# Redesigning a nanobody against a Stappia winged helix-turn-helix regulator

Target, a winged helix-turn-helix transcriptional regulator from an unclassified Stappia (possibly just one domain): MEILKGAWTPNVIWCLAAGPRRFSELRLDIPAVSAKVLTARLRDLERKGVVARTVRPTSPPSVEYCLTDLGAELLPAIRAIVDVSHKLKTRNTPADLSGDTEVEVGE

Starting binder, a 115-residue nanobody (VHH): QVQLVESGGALVQPGGSLRLSCAASGFTVSDYNMRWYRQAPGKEREWVAGMTGRLGFISYEDSVKGRFTISRDDARNTVYLQMNSLKPEDTAVYYCNVFESPSYWGQGTQVTVSS

A model of the two together, with the target as the first chain:
Amino acid sequence: MEILKGAWTPNVIWCLAAGPRRFSELRLDIPAVSAKVLTARLRDLERKGVVARTVRPTSPPSVEYCLTDLGAELLPAIRAIVDVSHKLKTRNTPADLSGDTEVEVGE
Amino acid sequence: QVQLVESGGALVQPGGSLRLSCAASGFTVSDYNMRWYRQAPGKEREWVAGMTGRLGFISYEDSVKGRFTISRDDARNTVYLQMNSLKPEDTAVYYCNVFESPSYWGQGTQVTVSS
């Protein structure tokens, strides 16, 4: 799955589903991501036409990232990943499931 | 069949509050990315607030931060926009949106803030 390749790519796409985000806001949404990695992911997603970068005429000027129409087409796939992640988290509750601490990570 | 129905728009005085509702059918709101937009007369439709399904990221346009709150009621399959400290600049038709490809829109609800 080449378009979703790279650490944190699904997380970036999902954050932008709520609306436009500045770089600093994405850092807060994904606190484990380094600035270097986030920069690389946004650059790659922009190049692939998944994300658009817009400079707003504020004072000082601000840069926002948003999903393109093509980027929005990825949301069903990202949602499927999110849904499975939630089910695996619920199954790891000690009272409900036994032996489900190891989970196959799909790609 | 996806359907979104907005309600709660009204005429209010500056400084007042309103809660808009977006009742959804044909899908589960907690699974999808829900947004509010607004369109003032003679202006382009603009994004106001959004929330993702599942993981719960929420964001707001700068001009409404601290005054507006997006939320949802999963039992009623409904998304809300609580609007406090309303200003004349908030006068617009407010639209609920499922952000997908293709997107789905409600027909809108009119909010008028008049001094």

The site covered two helical stretches of the target, W14 to A18 and A72 to D83, along with the G19 to R22 loop, nearby E25 and D29, and strand residue L67. The binder's CDR1 faced W14 to A18 and R79, its CDR2 stretched from D83 across W14 to D29, and its CDR3 met A17, L67 and A72 to R79. Framework residues W47, D62 and K65 lay along the loop side.

Numbering is sequential along each chain, not an antibody scheme. All structures and binding outcomes here were computed, not measured. Each candidate was compared with the parent, meaning the best design up to that point, and every change was made in the binder.

## CDR1 and CDR2 around the target's W14 helix

Y32→F/N33→L was assessed, and the binder was predicted to fall far short of the parent. In CDR1, Y32 had rested against the target's R79, and N33 against W14 and A17. The candidate could not be docked reliably, so there were no new contacts to read. Both changes removed polar groups, but either could have been responsible.

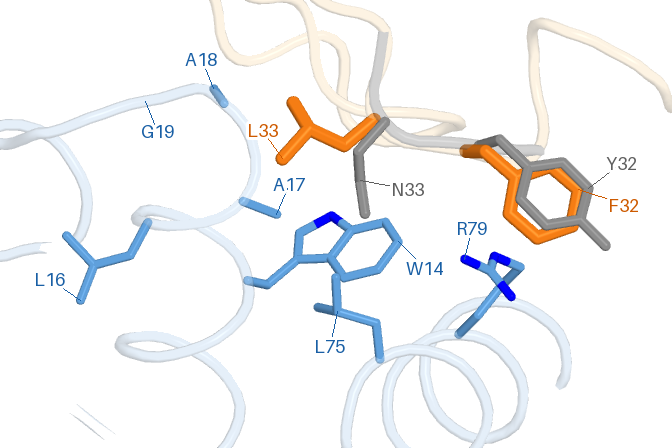
Y32→F/N33→L laid onto the parent's pose near target W14, A17 and R79, with old side chains gray, new ones orange and target residues blue. Each close-up shows one of several predicted models, with close polar atoms joined by dashes; the description keeps to bonds found in a majority of the models.

With R54→F applied, modelled binding strengthened. This CDR2 arginine had formed a salt bridge with the target's D83. Phenylalanine gave that up but lay against W14, R79, V82 and D83, while the binder's L55 picked up H86. I infer that the patch offered a good nonpolar surface despite its charges, since a ring can cover tryptophan, valine and the hydrocarbon stem of an arginine. This candidate became the parent.

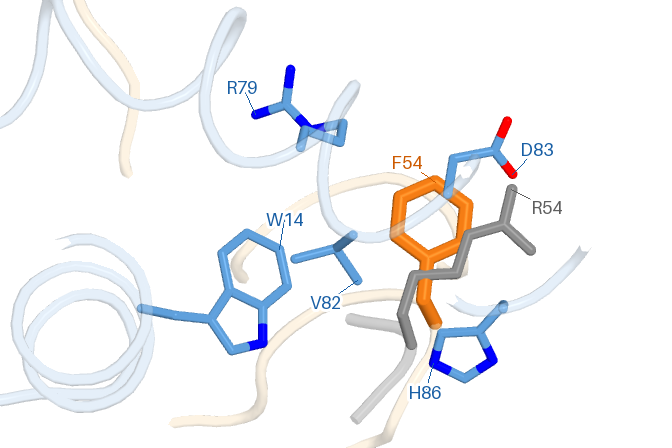
R54→F beside target W14, R79, V82, D83 and H86.

My guess from the modelling was that G50→S/F57→L weakened binding severely. Both positions are in CDR2, where G50 had grazed the target's A18 and F57 had covered C15, A18 and D29. No dependable binding mode emerged. Serine may have crowded a spot that only fitted glycine, or leucine may have replaced the ring poorly.

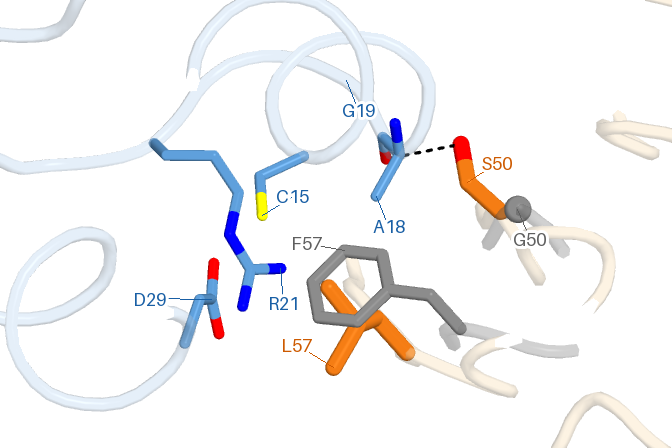
G50→S/F57→L near target C15, A18 and D29.

Predicted affinity for the R35→L/T52→S/L55→A candidate went down. R35 in CDR1 had hydrogen-bonded to the backbone of the target's L16 and A17, whereas leucine kept only the contact with A18. T52 in CDR2 had hydrogen-bonded to W14 and touched W14, A17 and A18, but serine merely leaned on W14. A55 no longer reached H86.

Elsewhere, the binder's W47 lost its hold on A18 and its D31 lost a hydrogen bond to R79. New contacts from S59 to the A18 backbone and from E100 to P76 apparently did not make up for the looser center.

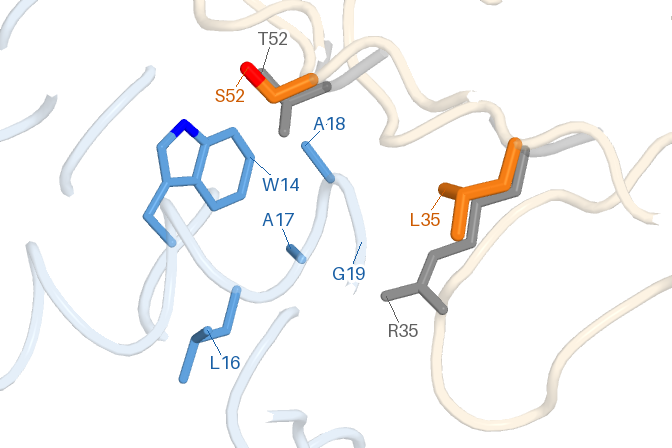
R35→L/T52→S near target W14, L16, A17 and A18.

## Position 54 and the surrounding charges

Bottom line on F54→L/S59→R/E100→G: poorer predicted binding. L54 only brushed the target's R79, leaving the rest of the ring's patch uncovered. S59 in CDR2 had touched R21, and arginine there added A18 and a salt bridge to D29, but also put a positive charge beside R21. In CDR3, G100 gave up the salt bridge to R79 and just skimmed A72, although the binder's D31 now paired with R79. New salt bridges were evidently not enough to offset the rest.

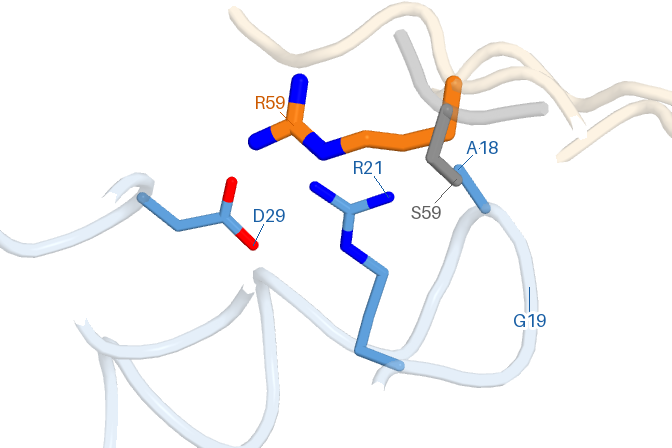
S59→R among target A18, R21 and D29.

Carrying F54→R/L55→I, the binder was predicted to be about level with the parent. R54 recovered its salt bridge to the target's D83 and touched R79 and V82, but it lost W14 and sat near the like charge of R79. Position 55 traded its H86 contact for a backbone hydrogen bond to W14. Since phenylalanine had been favored over arginine in isolation, I55 may have compensated. The parent was kept.

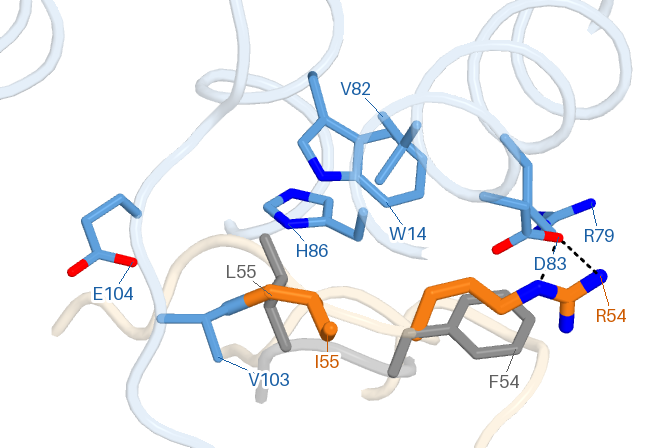
F54→R/L55→I near target W14, R79, V82, D83 and H86.

## The aromatic positions and the CDR1 arginine

On assessment, Y32→W/R35→S was expected to underperform the parent by a wide margin. The model found no convincing complex. Tryptophan put a larger ring where Y32 had met the target's R79, and serine was presumably too short to reach the L16 and A17 backbone as R35 had.

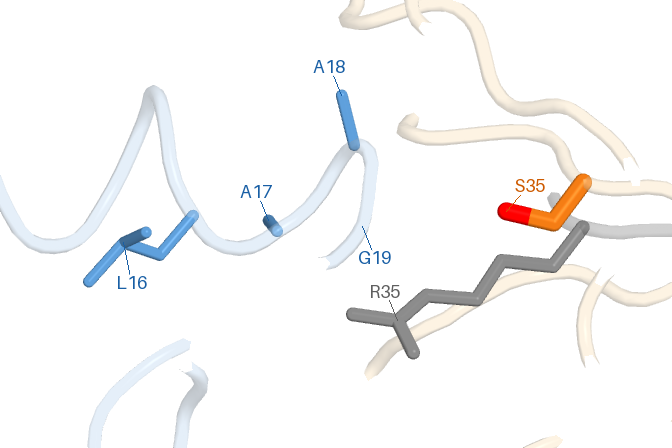
R35→S facing target L16, A17 and A18.

When Y32→L/R35→S was applied, predicted binding weakened sharply. Again the binder had no trustworthy placement, this time with no ring at all to offer the target's R79. Getting the same result with a larger and a smaller residue at 32 cast suspicion on the shared R35→S, though neither candidate isolated it.

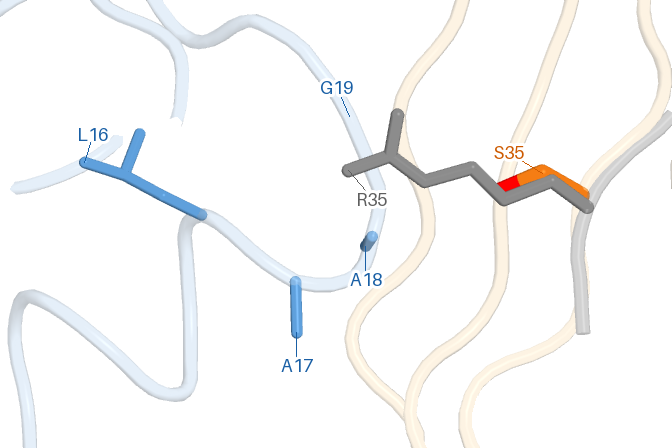
R35→S beside the target's L16 to G19 segment.

Going by the computation, I expected F57→M/F99→L to weaken binding greatly. F57 had spanned the target's C15, A18 and D29, while F99 in CDR3 had sat among A17, L67, A72 and L75. The candidate's position on the target was left unresolved. Both replacements were hydrophobic, so ring size or shape probably mattered at one or both sites.

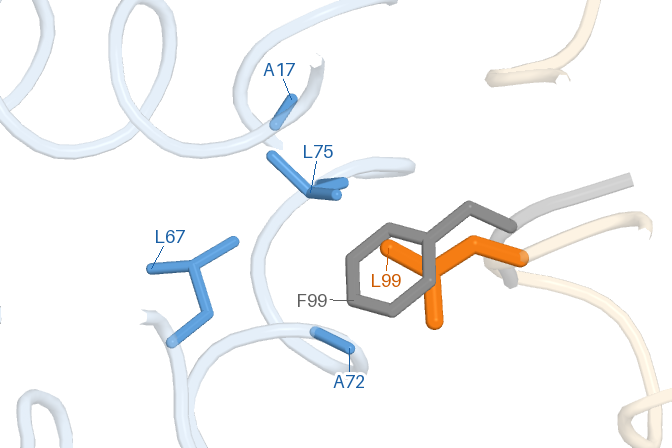
F99→L among target A17, L67, A72 and L75.

## The flanks of CDR2

Predicted affinity for the L55→F candidate stayed about the same. Leucine had touched the target's H86, and phenylalanine made no consistent contact. That suggested a peripheral position whose H86 contact was worth little. The parent kept L55.

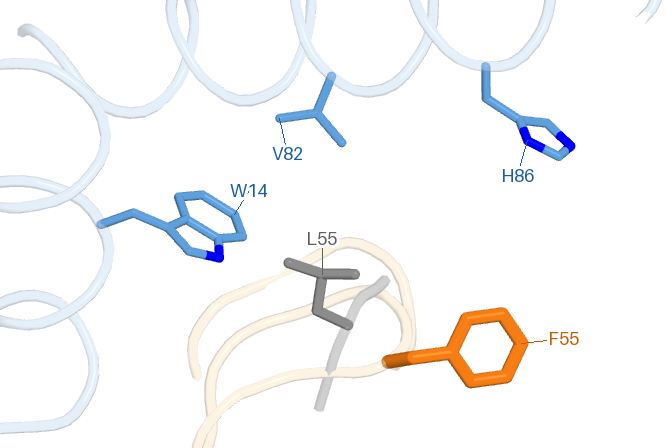
L55→F near target W14, V82 and H86.

For F57→L/S59→W, the bottom line was weaker modelled binding. L57 only skimmed the target's W14 and A18, losing C15 and D29. W59 extended beyond serine's R21 contact to A18 and D29, while the binder's T52 slipped off A17. The large ring may have taken over some of F57's surface while disturbing the fit nearby.

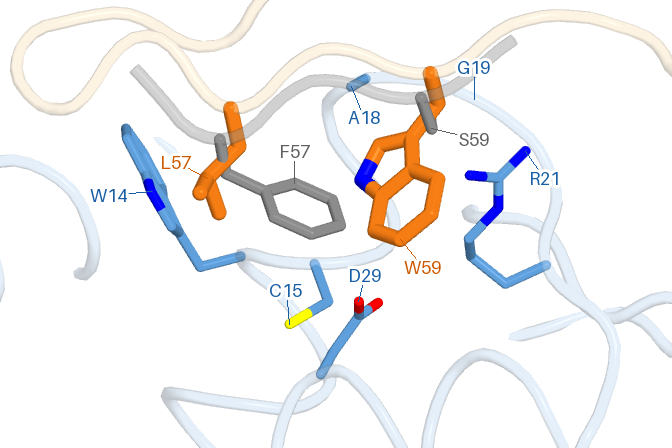
F57→L/S59→W near target W14, C15, A18, R21 and D29.

With S59→L alone, the candidate was probably a much weaker binder than the parent. Leucine kept the contact with the target's R21 and added A18, so the contacts did not explain the drop. Size alone was not a sufficient explanation either, because the candidates with arginine or tryptophan here had lost less, albeit alongside other changes. Leucine's branched shape may have fitted particularly badly.

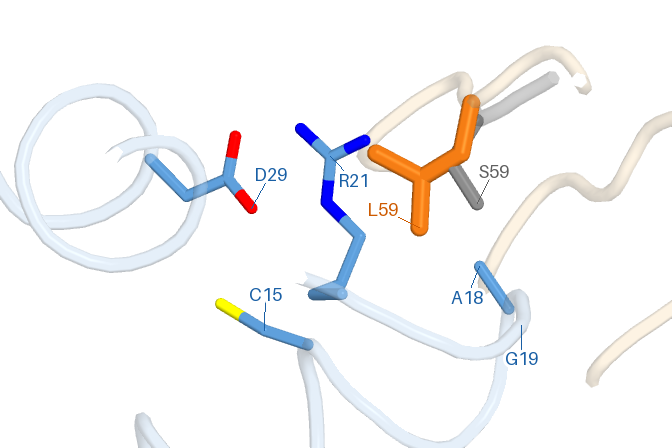
S59→L beside target A18, G19 and R21.

## The center and rim of the interface

Once assessed, T52→M/F99→S was predicted to perform far below the parent. No credible docking was obtained. Methionine put a long side chain where compact T52 had nestled against the target's W14, A17 and A18, and it had no hydroxyl to offer W14. Serine presumably left F99's nonpolar site around L67 and L75 empty. Either could account for the result.

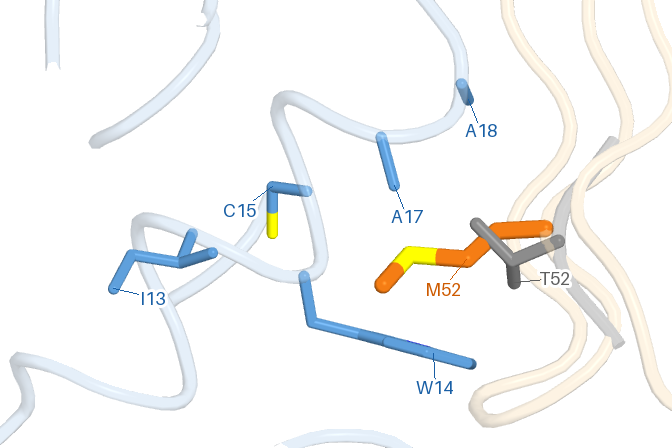
T52→M laid onto the parent's pose, near target W14, A17 and A18.

Applying R35→I/G53→F/F54→K weakened computed binding drastically. I35 touched the target's A18 but could not make arginine's hydrogen bonds, and the binder's W47 also lost packing against A18. In CDR2, G53 had only grazed W14, whereas F53 reached W14, I78, R79 and V82. K54 exchanged the old ring's contacts for a salt bridge to D83. So an aromatic still covered much of that patch, but it did not rescue the combination.

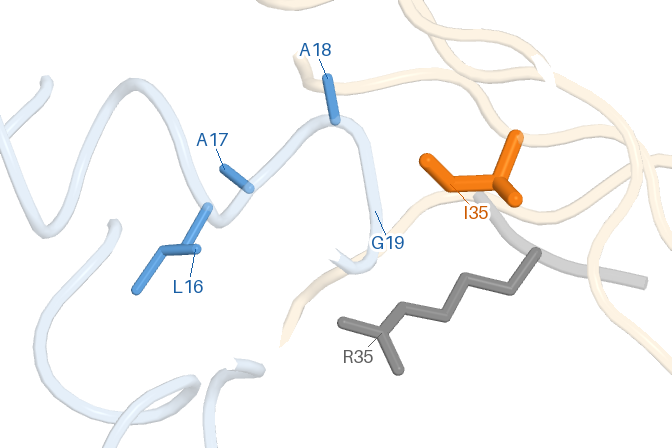
R35→I opposite target L16, A17 and A18.

My reading of the prediction was that L55→F/E100→D strengthened binding. This time F55 settled against the target's V82, H86 and K89. D100 kept the R79 salt bridge and added P76, while the binder's D31 lost its backbone hydrogen bond to R79. Because L55→F alone had been neutral, the shorter acid probably contributed, either directly or by shifting the binder so that F55 could engage. E100→D was never tried alone. This candidate became the parent.

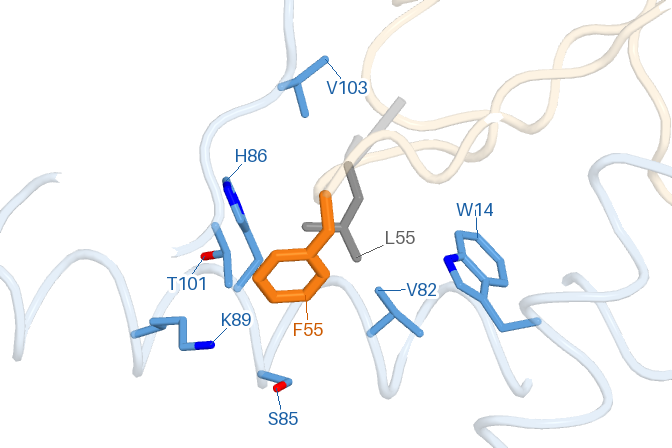
L55→F near target V82, H86 and K89.

Predicted affinity for the R35→K candidate fell steeply. The model could no longer place the binder with confidence, even though the positive charge was preserved. The target's L16 and A17 lie near the end of a helix, where backbone carbonyls tend to be exposed. Arginine's broad guanidinium group can bridge such carbonyls in a way that lysine's single amine likely could not, which also fitted the results with leucine, serine and isoleucine.

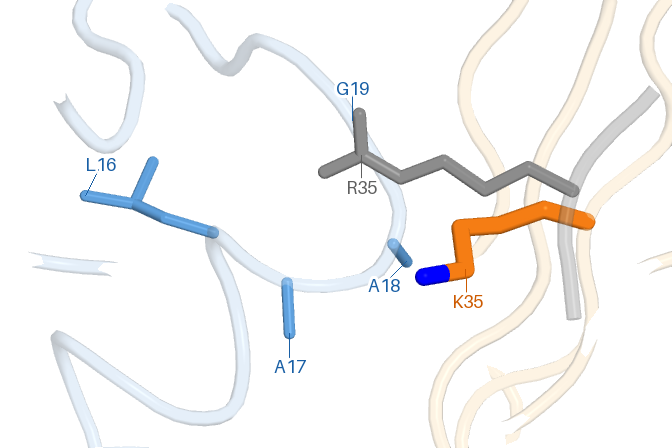
R35→K facing target L16, A17, A18 and G19.

The verdict on F57→I/I58→V/S59→A was improved predicted binding. In this stretch of CDR2, I57 kept the target's D29 but let go of C15. V58 lightly touched R21, where isoleucine had made no lasting contact, and A59 sat against A18 as well as R21. Smaller side chains may have let the strand lie closer, though no single change could be credited. The ring at 57 was dispensable in this setting, and the candidate became the parent.

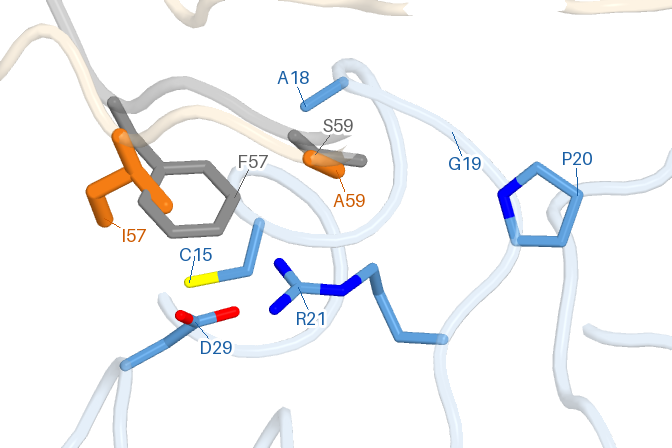
F57→I/S59→A near target C15, A18, R21 and D29.

## What this target wants from a binder

The best design carried R54→F/L55→F/F57→I/I58→V/S59→A/E100→D. It was predicted to bind far better than the starting nanobody, with a confidently modelled interface.

Its sequence: QVQLVESGGALVQPGGSLRLSCAASGFTVSDYNMRWYRQAPGKEREWVAGMTGFFGIVAYEDSVKGRFTISRDDARNTVYLQMNSLKPEDTAVYYCNVFDSPSYWGQGTQVTVSS

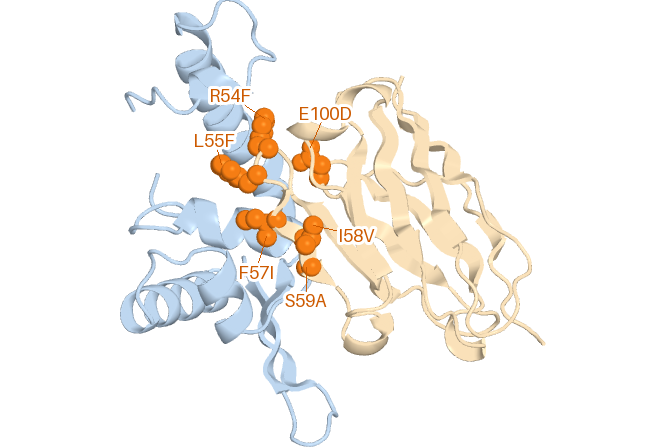
The whole final complex, with the target pale blue, the binder pale orange and side chains that differ from the start as orange spheres.

The predictions favored keeping the center intact, above all arginine at binder position 35 for hydrogen bonding to the target's L16 to A18 backbone. Around it, N33 and compact T52 met the W14 helix, Y32 lay against R79, and F99 filled the site formed by A17, L67, A72 and L75. Those residues were only changed in combinations, so their individual importance is less certain. The binder's W47 on A18 to P20, and its D62 and K65 salt bridges to R22 and E25, were never varied.

Toward the edges, the predictions favored phenylalanine at 54 over the target's W14, R79, V82 and D83, and an acid at 100 paired with R79. Aspartate there came together with F55, which touched only V82 in the final model. Near A18, R21 and D29, they favored the compact set of I57, V58 and A59.

They argued against replacing R35, even with lysine, against leucine at 59, and less directly against other bulky residues at 59 or anything smaller at 99. Extra contacts and new salt bridges were not, by themselves, a reliable sign of better predicted binding.